Lecture Notes: Designing a Nanobody Against a Helical, Arginine-Rich Site on RecX

The target is the regulatory protein RecX from unclassified Gammaproteobacteria, a family best known for modulating the recombinase RecA. The binder is a nanobody, a single antibody domain that meets its target mainly through three loops, CDR1, CDR2 and CDR3. Edits are made in turn, each on the best design so far, which we call the parent sequence. Every structure and every binding effect in these notes is computed, not measured.

Target sequence: MLRQAALSLLAQREQSEGELLRKLGRRFPGFDSLKAEVIAQLQSDGLQSDVRLAESYVRYRSQRGQGPNKIRNELSQKGVASSLITESLNDESIDWVALARFVVEKRFGESLVSSDLEPKERARRSRFLQQRGFHYEHISAAL

Starting nanobody sequence: EVQLVESGGGVVQPGGSLRLSCVASRIDFSFNRMAWYRQTPGNQRDWLATITSDGATIYADSVKGRFTVSRDNAKNTVYLQMNSLRPEDTALYYCRDQDFDYWGQGTLVTVSS

Modelled complex:
């Protein structure tokens, strides 16, 4: 049944509304208004929350060294509203500059003085951090 | 290193109750979803219950109505209240951080006459 299947998915991890709709749609084609009703009941019960998903995802991915641009793209693909993504990424407990510095030091080794980097090496490290999803202002401050 | 430490297991008669605790160290789990599992010899770990960071709960059918999961974020602790215990509840019980995939060592619960 739709509710039992949704609960089984939510027991495993947080799911966005968009993720849940897609997974239920593959398993139970049709019944669109019933799916919406089931998800609304789960939201009312506190069992499904895009807010909780976004906050949890940002903490998990940032601790694994991913920057805000990459996390934003991933949450957008899960169907999370843009304003909620922005709000979760603006969590003051996350120091994106310190995280970028930690990530680059882990990849390229301990740096004695970052201001002494040759322009080619600074560009190389900047591209690495951009690929990880960090904003230019965070990269500039970290390097 | 992160550690989850379960306690409160023991021997109890059928129909009895036990309360398990899981205390986390070196991680603040107040933002993480936590879960309880159990395992009998030769079997995979069975999921029992999940509690979200804000206190919403989901239970496996086998324990719904008998087991209650709760959390005390100030003590960095998750609880499993087990009532109306049956011999088939005999198992090693684990807590798990579902967001970061950390597991405790387990605490043994034996339900026997």
């Amino acid at each position: 049944m739709l509710r039992q299947a949704a609960l089984s998915l939510l027991a495993q991890r947080e799911q966005s509304e968009g993720e849940l709709l897609r997974k239920l749609g593959r398993r139970f084609p049709g019944f669109d208004s019933l799916k919406a009703e089931v998800i609304a009941q789960l939201q009312s019960d506190g069992l499904q929350s895009d807010v909780r998903l976004a906050e949890s995802y940002v903490r998990y991915r940032s601790q694994r060294g991913q920057g805000p641009n990459k996390i934003r793209n991933e949450l957008s693909q899960k169907g999370v509203a843009s304003s909620l993504i922005t709000e979760s990424l603006n969590d003051e407990s996350i120091d994106w500059v310190a995280l970028a510095r930690f990530v680059v030091e882990k990849r390229f080794g301990e740096s004695l003085v970052s201001s002494d980097l040759e322009p080619k090496e600074r560009a190389r490290r900047s591209r690495f951090l951009q690929q990880r999803g960090f904003h230019y202002e965070h990269i500039s401050a970290a390097l | 290193e992160v550690q989850l430490v379960e306690s409160g297991g023991g021997v109890v008669q059928p129909g009895g109750s036990l309360r398990l605790s899981c205390v986390a160290s070196r991680i603040d789990f107040s933002f993480n979803r936590m879960a309880w599992y159990r395992q009998t010899p030769g079997n995979q770990r069975d999921w029992l219950a999940t509690i979200t960071s804000d206190g919403a709960t989901i239970y496996a059918d086998s324990v719904k109505g008998r087991f209650t999961v709760s959390r005390d974020n100030a003590k960095n602790t998750v609880y499993l209240q087990m009532n109306s215990l049956r011999p088939e509840d005999t198992a090693l019980y684990y807590c798990r951080d579902q967001d970061f995939d950390y597991w405790g060592q387990g605490t043994l619960v034996t339900v026997s006459s």

Residues are numbered sequentially along each chain, so nanobody numbers may differ from those of standard antibody schemes.

The site poses a mixed chemical problem. Target helices present the arginines Arg52, Arg59 and Arg64 beside the polar Ser56 and Gln63 and the aromatic Tyr60. Nearby lie a greasy patch (Leu10, Ala11, Leu47) and a loop carrying Arg13 and Glu14. A binder must answer positive charge, satisfy polar groups and cover the greasy patch all at once. In the starting model, binder Arg33 pairs with target Glu14, binder Asp54 pairs with target Arg52, binder Ile58 covers the greasy patch, and CDR3 reaches Ala11, Ser56, Tyr60 and Gln63.

Design 1. The edits are D54E and Q98L. What happens to predicted binding with this pair is that it goes down, by a large margin. In the parent sequence, Asp54 in CDR2 forms a salt bridge with target Arg52, and the side chain of Gln98 in CDR3 hydrogen-bonds to the backbone of target Ala11. With both edits in place, the model no longer settles on a trustworthy binding arrangement. Glutamate keeps the negative charge, whereas leucine cannot hydrogen-bond through its side chain, so the loss at 98 is a plausible cause; the pair alone cannot prove it. The parent sequence is unchanged.

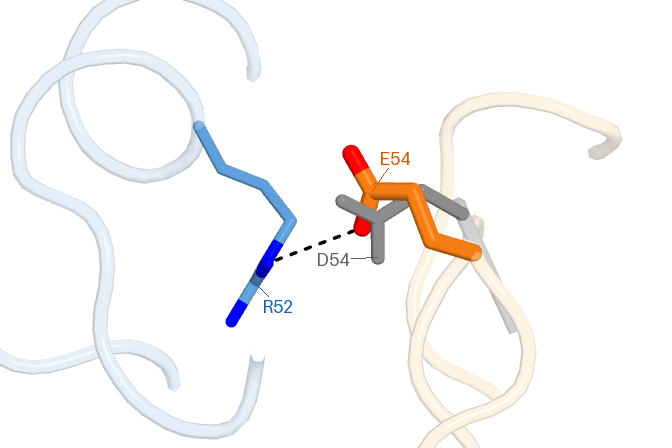
Close-up of D54E, with the old side chain in gray, the new one in orange and target Arg52 in blue. The close-ups each come from a single predicted structure, whose polar contacts are dashed; only those that persist from model to model count as bonds in the text.

Design 2. The edits are D54S and F100L. For this variant, the predicted strength of binding shrinks greatly. Asp54 again starts from its salt bridge with target Arg52, while Phe100 in CDR3 lies against target Tyr60 and Gln63. Neither contact can be followed into the variant, because its predicted pose is unreliable. Serine has no charge to offer an arginine, which may contribute, but the two edits cannot be separated here. Neither is carried forward.

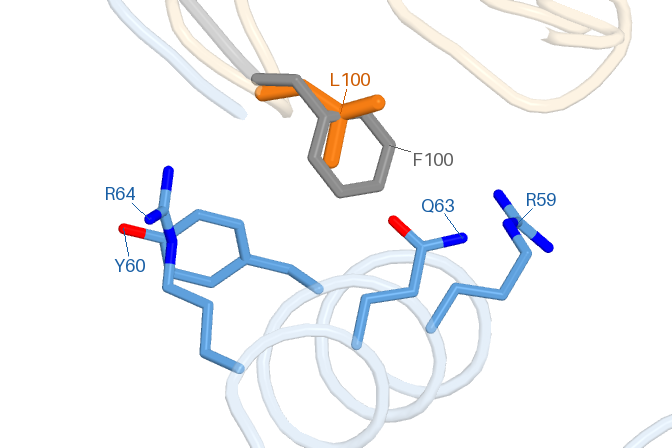
Close-up of F100L, with target Arg59, Tyr60, Gln63 and Arg64 drawn.

Design 3. The edit is F100G. The modelled interface is likely better than that of the parent sequence. The large aromatic ring at position 100 of CDR3 disappears, and with it the packing on target Tyr60 and Gln63. In exchange, the backbone of Gly100 hydrogen-bonds to target Arg64. The backbone hydrogen bond from binder Phe31 to target Arg59 is lost. A plausible inference is that having no side chain lets the loop's backbone come close to the target. F100G joins the parent sequence.

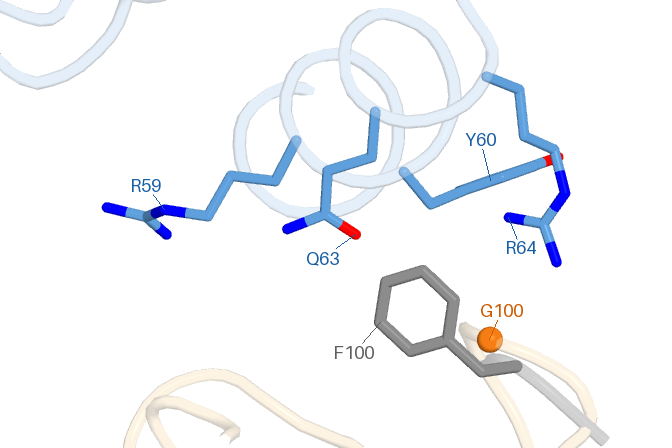
Close-up of F100G, with target Arg59, Tyr60, Gln63 and Arg64 drawn.

Design 4. The edit is Q98E. If it is tested, it should come out far behind the parent sequence, according to the prediction. Gln98 sits in CDR3, where its side chain hydrogen-bonds to the backbone of target Ala11. Glutamate is nearly the same size, yet the model finds no dependable pose for it. The likely difference is chemical: a neutral amide gives way to a negatively charged acid. Glutamine stays.

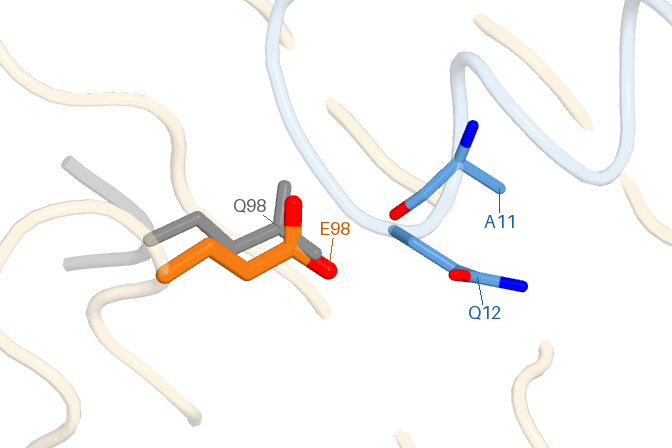
Close-up of Q98E, with target Ala11 and Gln12 drawn.

Design 5. The edit is Y102N. With this change on the binder, predicted binding is flat against the parent sequence. Tyr102 lies near the end of CDR3 and makes no steady contact with the target in this parent, and neither does Asn102. Swapping one side chain that is not engaged for another gives the interface little reason to change. The edit is not carried forward, so Tyr102 remains.

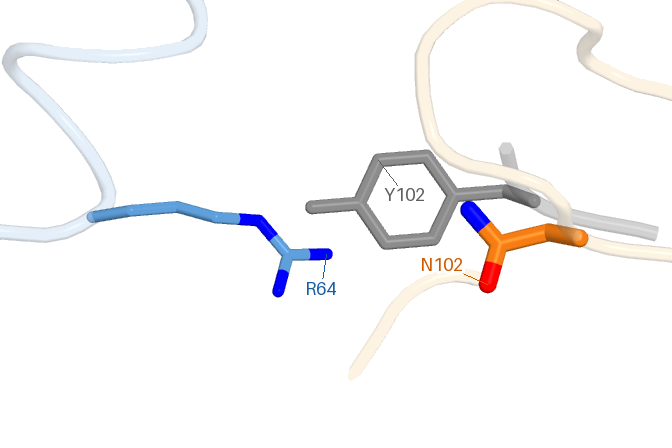
Close-up of Y102N, with target Arg64 drawn.

Design 6. The edit is G100D. Introduced into the parent sequence, it is predicted to produce a large loss in binding to the target. Gly100 in CDR3 uses its backbone to hydrogen-bond to target Arg64. An aspartate might look attractive beside an arginine, but the variant yields no pose worth trusting. Charge alone does not account for this; one possibility is that any added side chain disturbs the close backbone approach. Gly100 is kept.

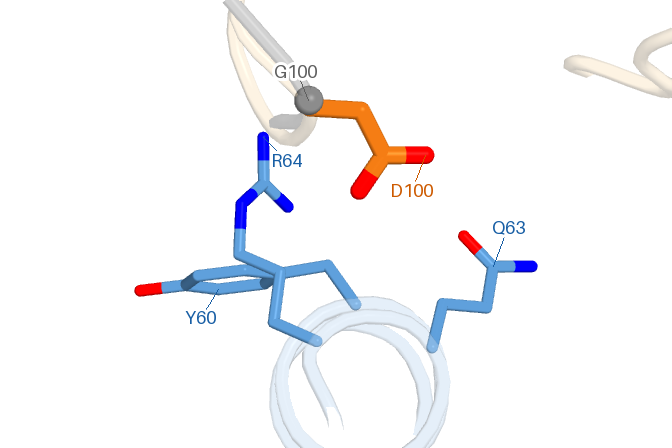
Close-up of G100D, laid onto the earlier design's pose, with target Tyr60, Gln63 and Arg64 drawn.

Design 7. The edit is N32S. What happens to predicted binding with this change is that it goes up. Position 32 is in CDR1, between Phe31 and Arg33, two residues that do meet the target. Neither the old asparagine nor the new serine makes a steady target contact of its own, so the contacts do not explain the gain. N32S joins F100G in the parent sequence.

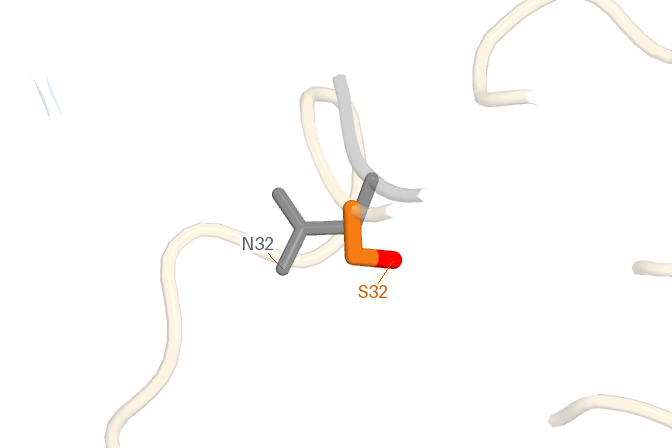
Close-up of N32S, where no target residue is close enough to be drawn.

Design 8. The edits are R33D and T52N. For this variant, the predicted strength of binding shrinks severely. Arg33 in CDR1 is a busy residue: it forms a salt bridge with target Glu14, hydrogen-bonds to the backbone of target Leu10 and lies against target Arg13, although it also sits near the like-charged target Arg52. Binder Thr52, in CDR2, packs against that same Arg52. No reliable pose survives the double change. Aspartate would set a negative charge against Glu14, a likely source of trouble, though the share due to T52N remains unknown. Both edits are dropped.

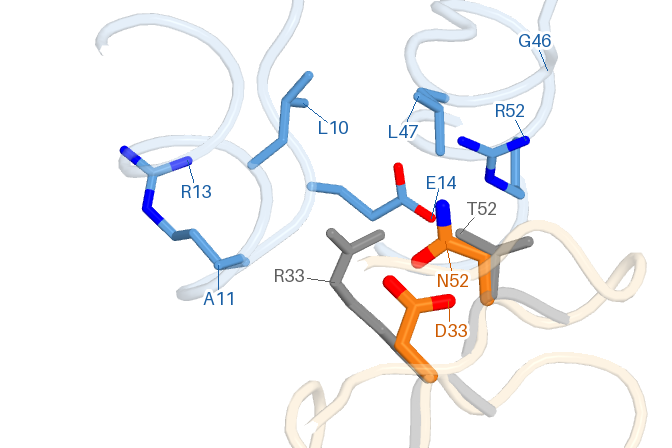
Close-up of R33D and T52N, laid onto the earlier design's pose, with target Leu10, Ala11, Arg13, Glu14, Gly46, Leu47 and Arg52 drawn.

Design 9. The edit is R33W. The modelled interface is likely far worse than that of the parent sequence. The arginine in CDR1 again starts with its salt bridge to target Glu14 and its hydrogen bond to the backbone of Leu10. Tryptophan is large and aromatic but uncharged, so it cannot replace the salt bridge, and the prediction does not commit to a binding mode. Losing the positive charge is the simplest inference. Arg33 stays.

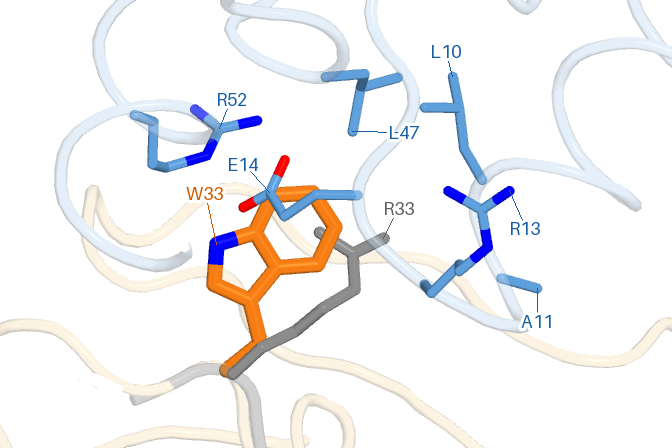
Close-up of R33W, laid onto the earlier design's pose, with target Leu10, Ala11, Arg13, Glu14, Leu47 and Arg52 drawn.

Design 10. The edits are D28Y and G100Y. If this pair is tested, the prediction is that it should come out behind the parent sequence. In CDR1, Asp28 forms a salt bridge with target Arg59; its tyrosine replacement only grazes target Gln63. In CDR3, Tyr100 gains packing on target Tyr60 and Gln63 and a hydrogen bond to Gln63, but the backbone bond to Arg64 goes. Binder Asp99 also loses its hydrogen bond to target Ser56. The new aromatic contacts apparently do not repay the lost polar ones, though the two edits cannot be judged separately. The parent sequence stands.

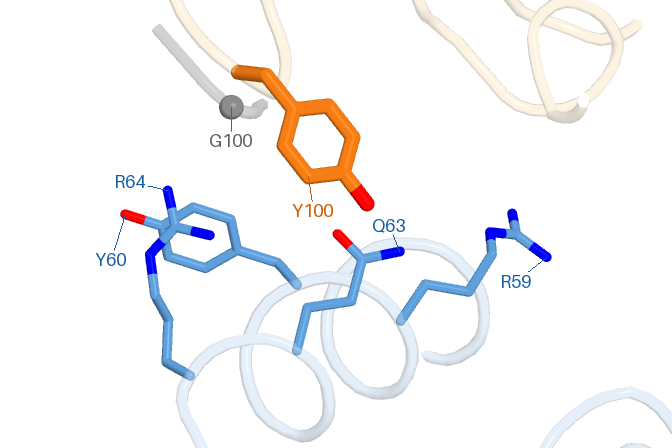
Close-up of G100Y, with target Arg59, Tyr60, Gln63 and Arg64 drawn.

Design 11. The edits are F31W and I58P. With both on the binder, predicted binding is far down against the parent sequence. Phe31 in CDR1 packs on target Glu55 and Arg59, while Ile58 in CDR2 covers target Leu10, Ala11 and Leu47. The model offers no credible pose for the pair. Proline is rigid and smaller than isoleucine, so it may serve the greasy patch poorly, but F31W could equally be at fault. Neither edit is kept.

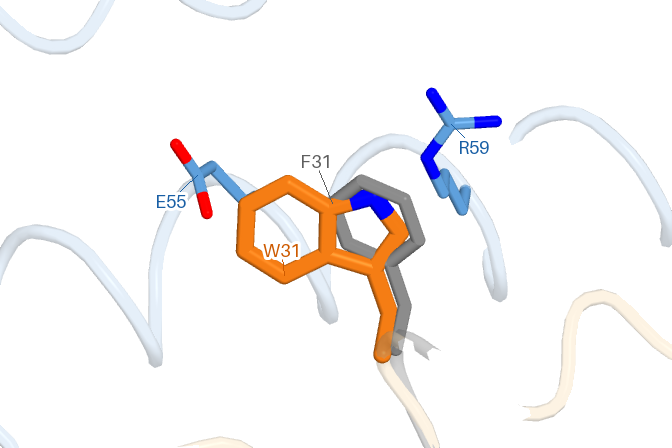
Close-up of F31W, laid onto the earlier design's pose, with target Glu55 and Arg59 drawn.

Design 12. The edit is R33Y. Introduced into the parent sequence, it is predicted to produce a large loss in binding to the target. The contacts at stake are those of Arg33 in CDR1 with target Glu14, Leu10 and Arg13. Tyrosine can still hydrogen-bond, but it carries no positive charge to pair with Glu14, which probably matters here. Once more, the predicted complex is too uncertain to read contacts from. Arg33 remains.

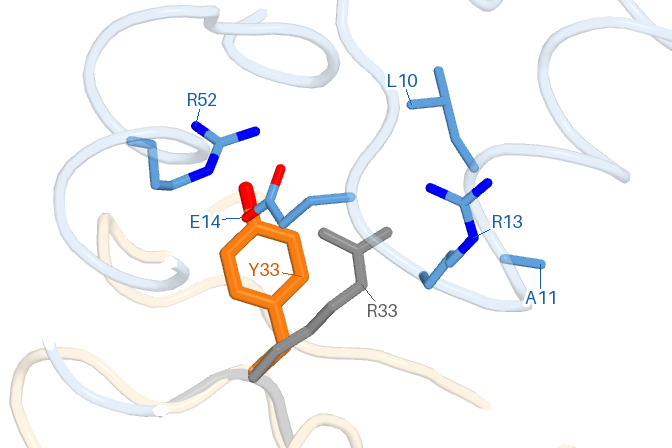
Close-up of R33Y, laid onto the earlier design's pose, with target Leu10, Ala11, Arg13, Glu14 and Arg52 drawn.

Design 13. The edit is A56E. What happens to predicted binding with this change is that it goes down sharply. Ala56 in CDR2 nestles against target Gly46 and Leu47. Glu56 has no steady contact with the target, and the whole binder adopts a different pose. A small, uncharged side chain suits these two neutral residues, so the larger, charged one is likely a poor match. Ala56 is retained.

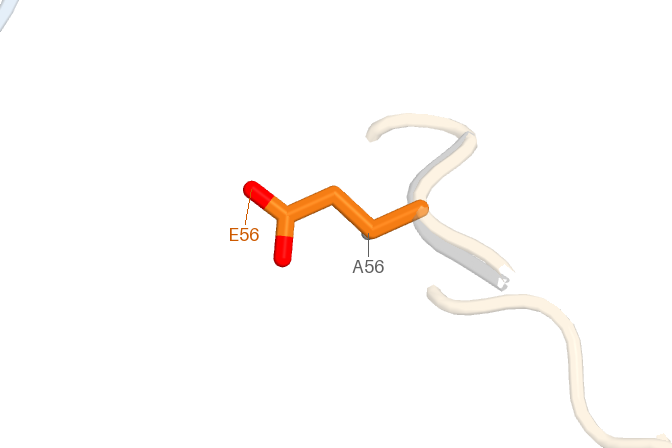
Close-up of A56E, with the old binder laid onto the new pose and no target residue close enough to be drawn.

Design 14. The edits are D54E and D99T. For this variant, the predicted strength of binding grows. In CDR2, Glu54 keeps the salt bridge with target Arg52 and also packs on it. In CDR3, Thr99 gives up the hydrogen bond that Asp99 makes to target Ser56 and packs on target Tyr60 instead. Elsewhere, binder Tyr37 gains a hydrogen bond to target Gln12, Trp47 gains one to the backbone of Ala11, and Gln98 gains one to the backbone of Gln12. The longer acid may help by covering more of Arg52, but the gain belongs to the pair. Both edits enter the parent sequence, alongside F100G and N32S.

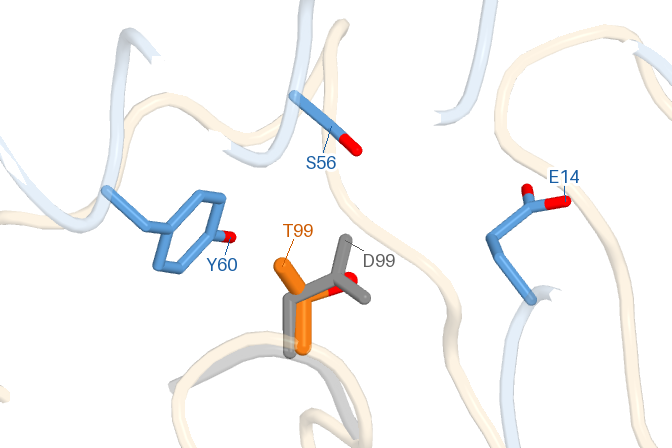
Close-up of D99T, with target Glu14, Ser56 and Tyr60 drawn.

Design 15. The edit is G100L. The modelled interface is likely worse than that of the parent sequence. Leu100 in CDR3 packs on target Tyr60, but the backbone hydrogen bond to Arg64 disappears. Also lost are the packing of binder Phe31 on target Glu55 and the hydrogen bonds from binder Tyr37 to Gln12 and from Trp47 to the backbone of Ala11. Added greasy contact seems not to compensate for the polar contacts given up. Gly100 stays.

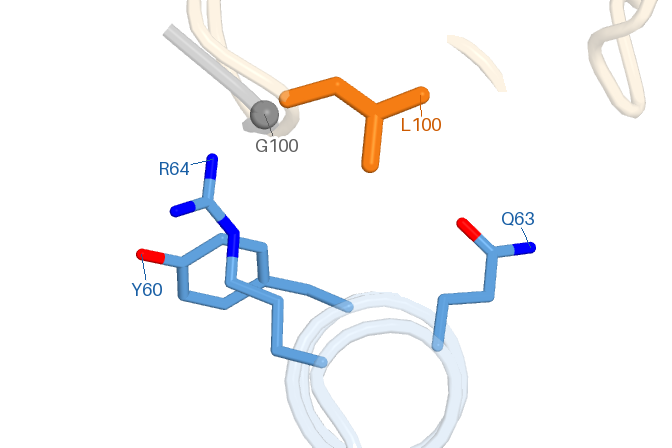
Close-up of G100L, with target Tyr60, Gln63 and Arg64 drawn.

The best design overall is therefore the one reached with Design 14. It carries N32S, D54E, D99T and F100G, and its predicted binding is far better than that of the starting nanobody.

Final nanobody sequence: EVQLVESGGGVVQPGGSLRLSCVASRIDFSFSRMAWYRQTPGNQRDWLATITSEGATIYADSVKGRFTVSRDNAKNTVYLQMNSLRPEDTALYYCRDQTGDYWGQGTLVTVSS

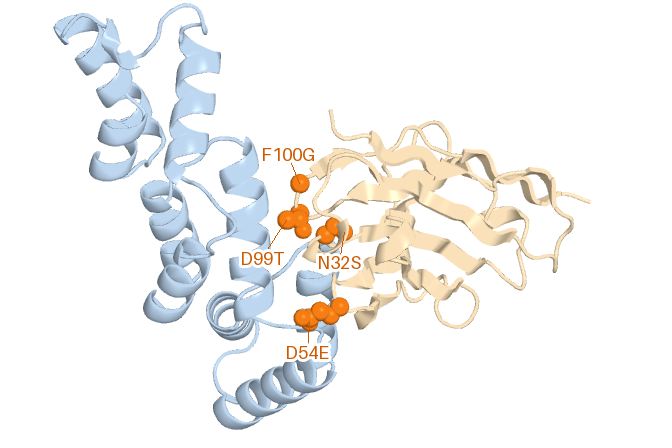
The whole final complex, with the target in pale blue, the binder in pale orange and the side chains that differ from the start shown as orange spheres.

What does this target want from a binder? The predictions favor a positive charge at binder position 33, facing target Glu14: aspartate, tryptophan and tyrosine all fare far worse there, although aspartate is tried only alongside T52N. They favor an acid at position 54 to pair with target Arg52. Glutamate appears in the best design, but its separate effect is never isolated, and serine is tried only beside another edit.

In CDR3, position 98 calls for glutamine, whose neutral amide reaches the backbone of Ala11 and, in the best design, of Gln12. Glutamate fails there alone, and leucine fails in a pair. Position 100 favors glycine, whose backbone meets Arg64. Phenylalanine, leucine and aspartate are all predicted to be weaker there, and tyrosine does no better in its pair, so bulk and added charge are best avoided. Threonine at 99 is promising but known only together with D54E.

Around the greasy patch, position 56 favors a small, neutral side chain over glutamate. Isoleucine at 58 and phenylalanine at 31 are sensible to keep, though they are only ever changed together. Asp28 offers a useful partner for Arg59, with the same reservation. Serine at 32 is favored for reasons the contacts do not reveal. The broad lesson is to match charge and polarity first, and to add bulk only where it does not cost an existing polar contact.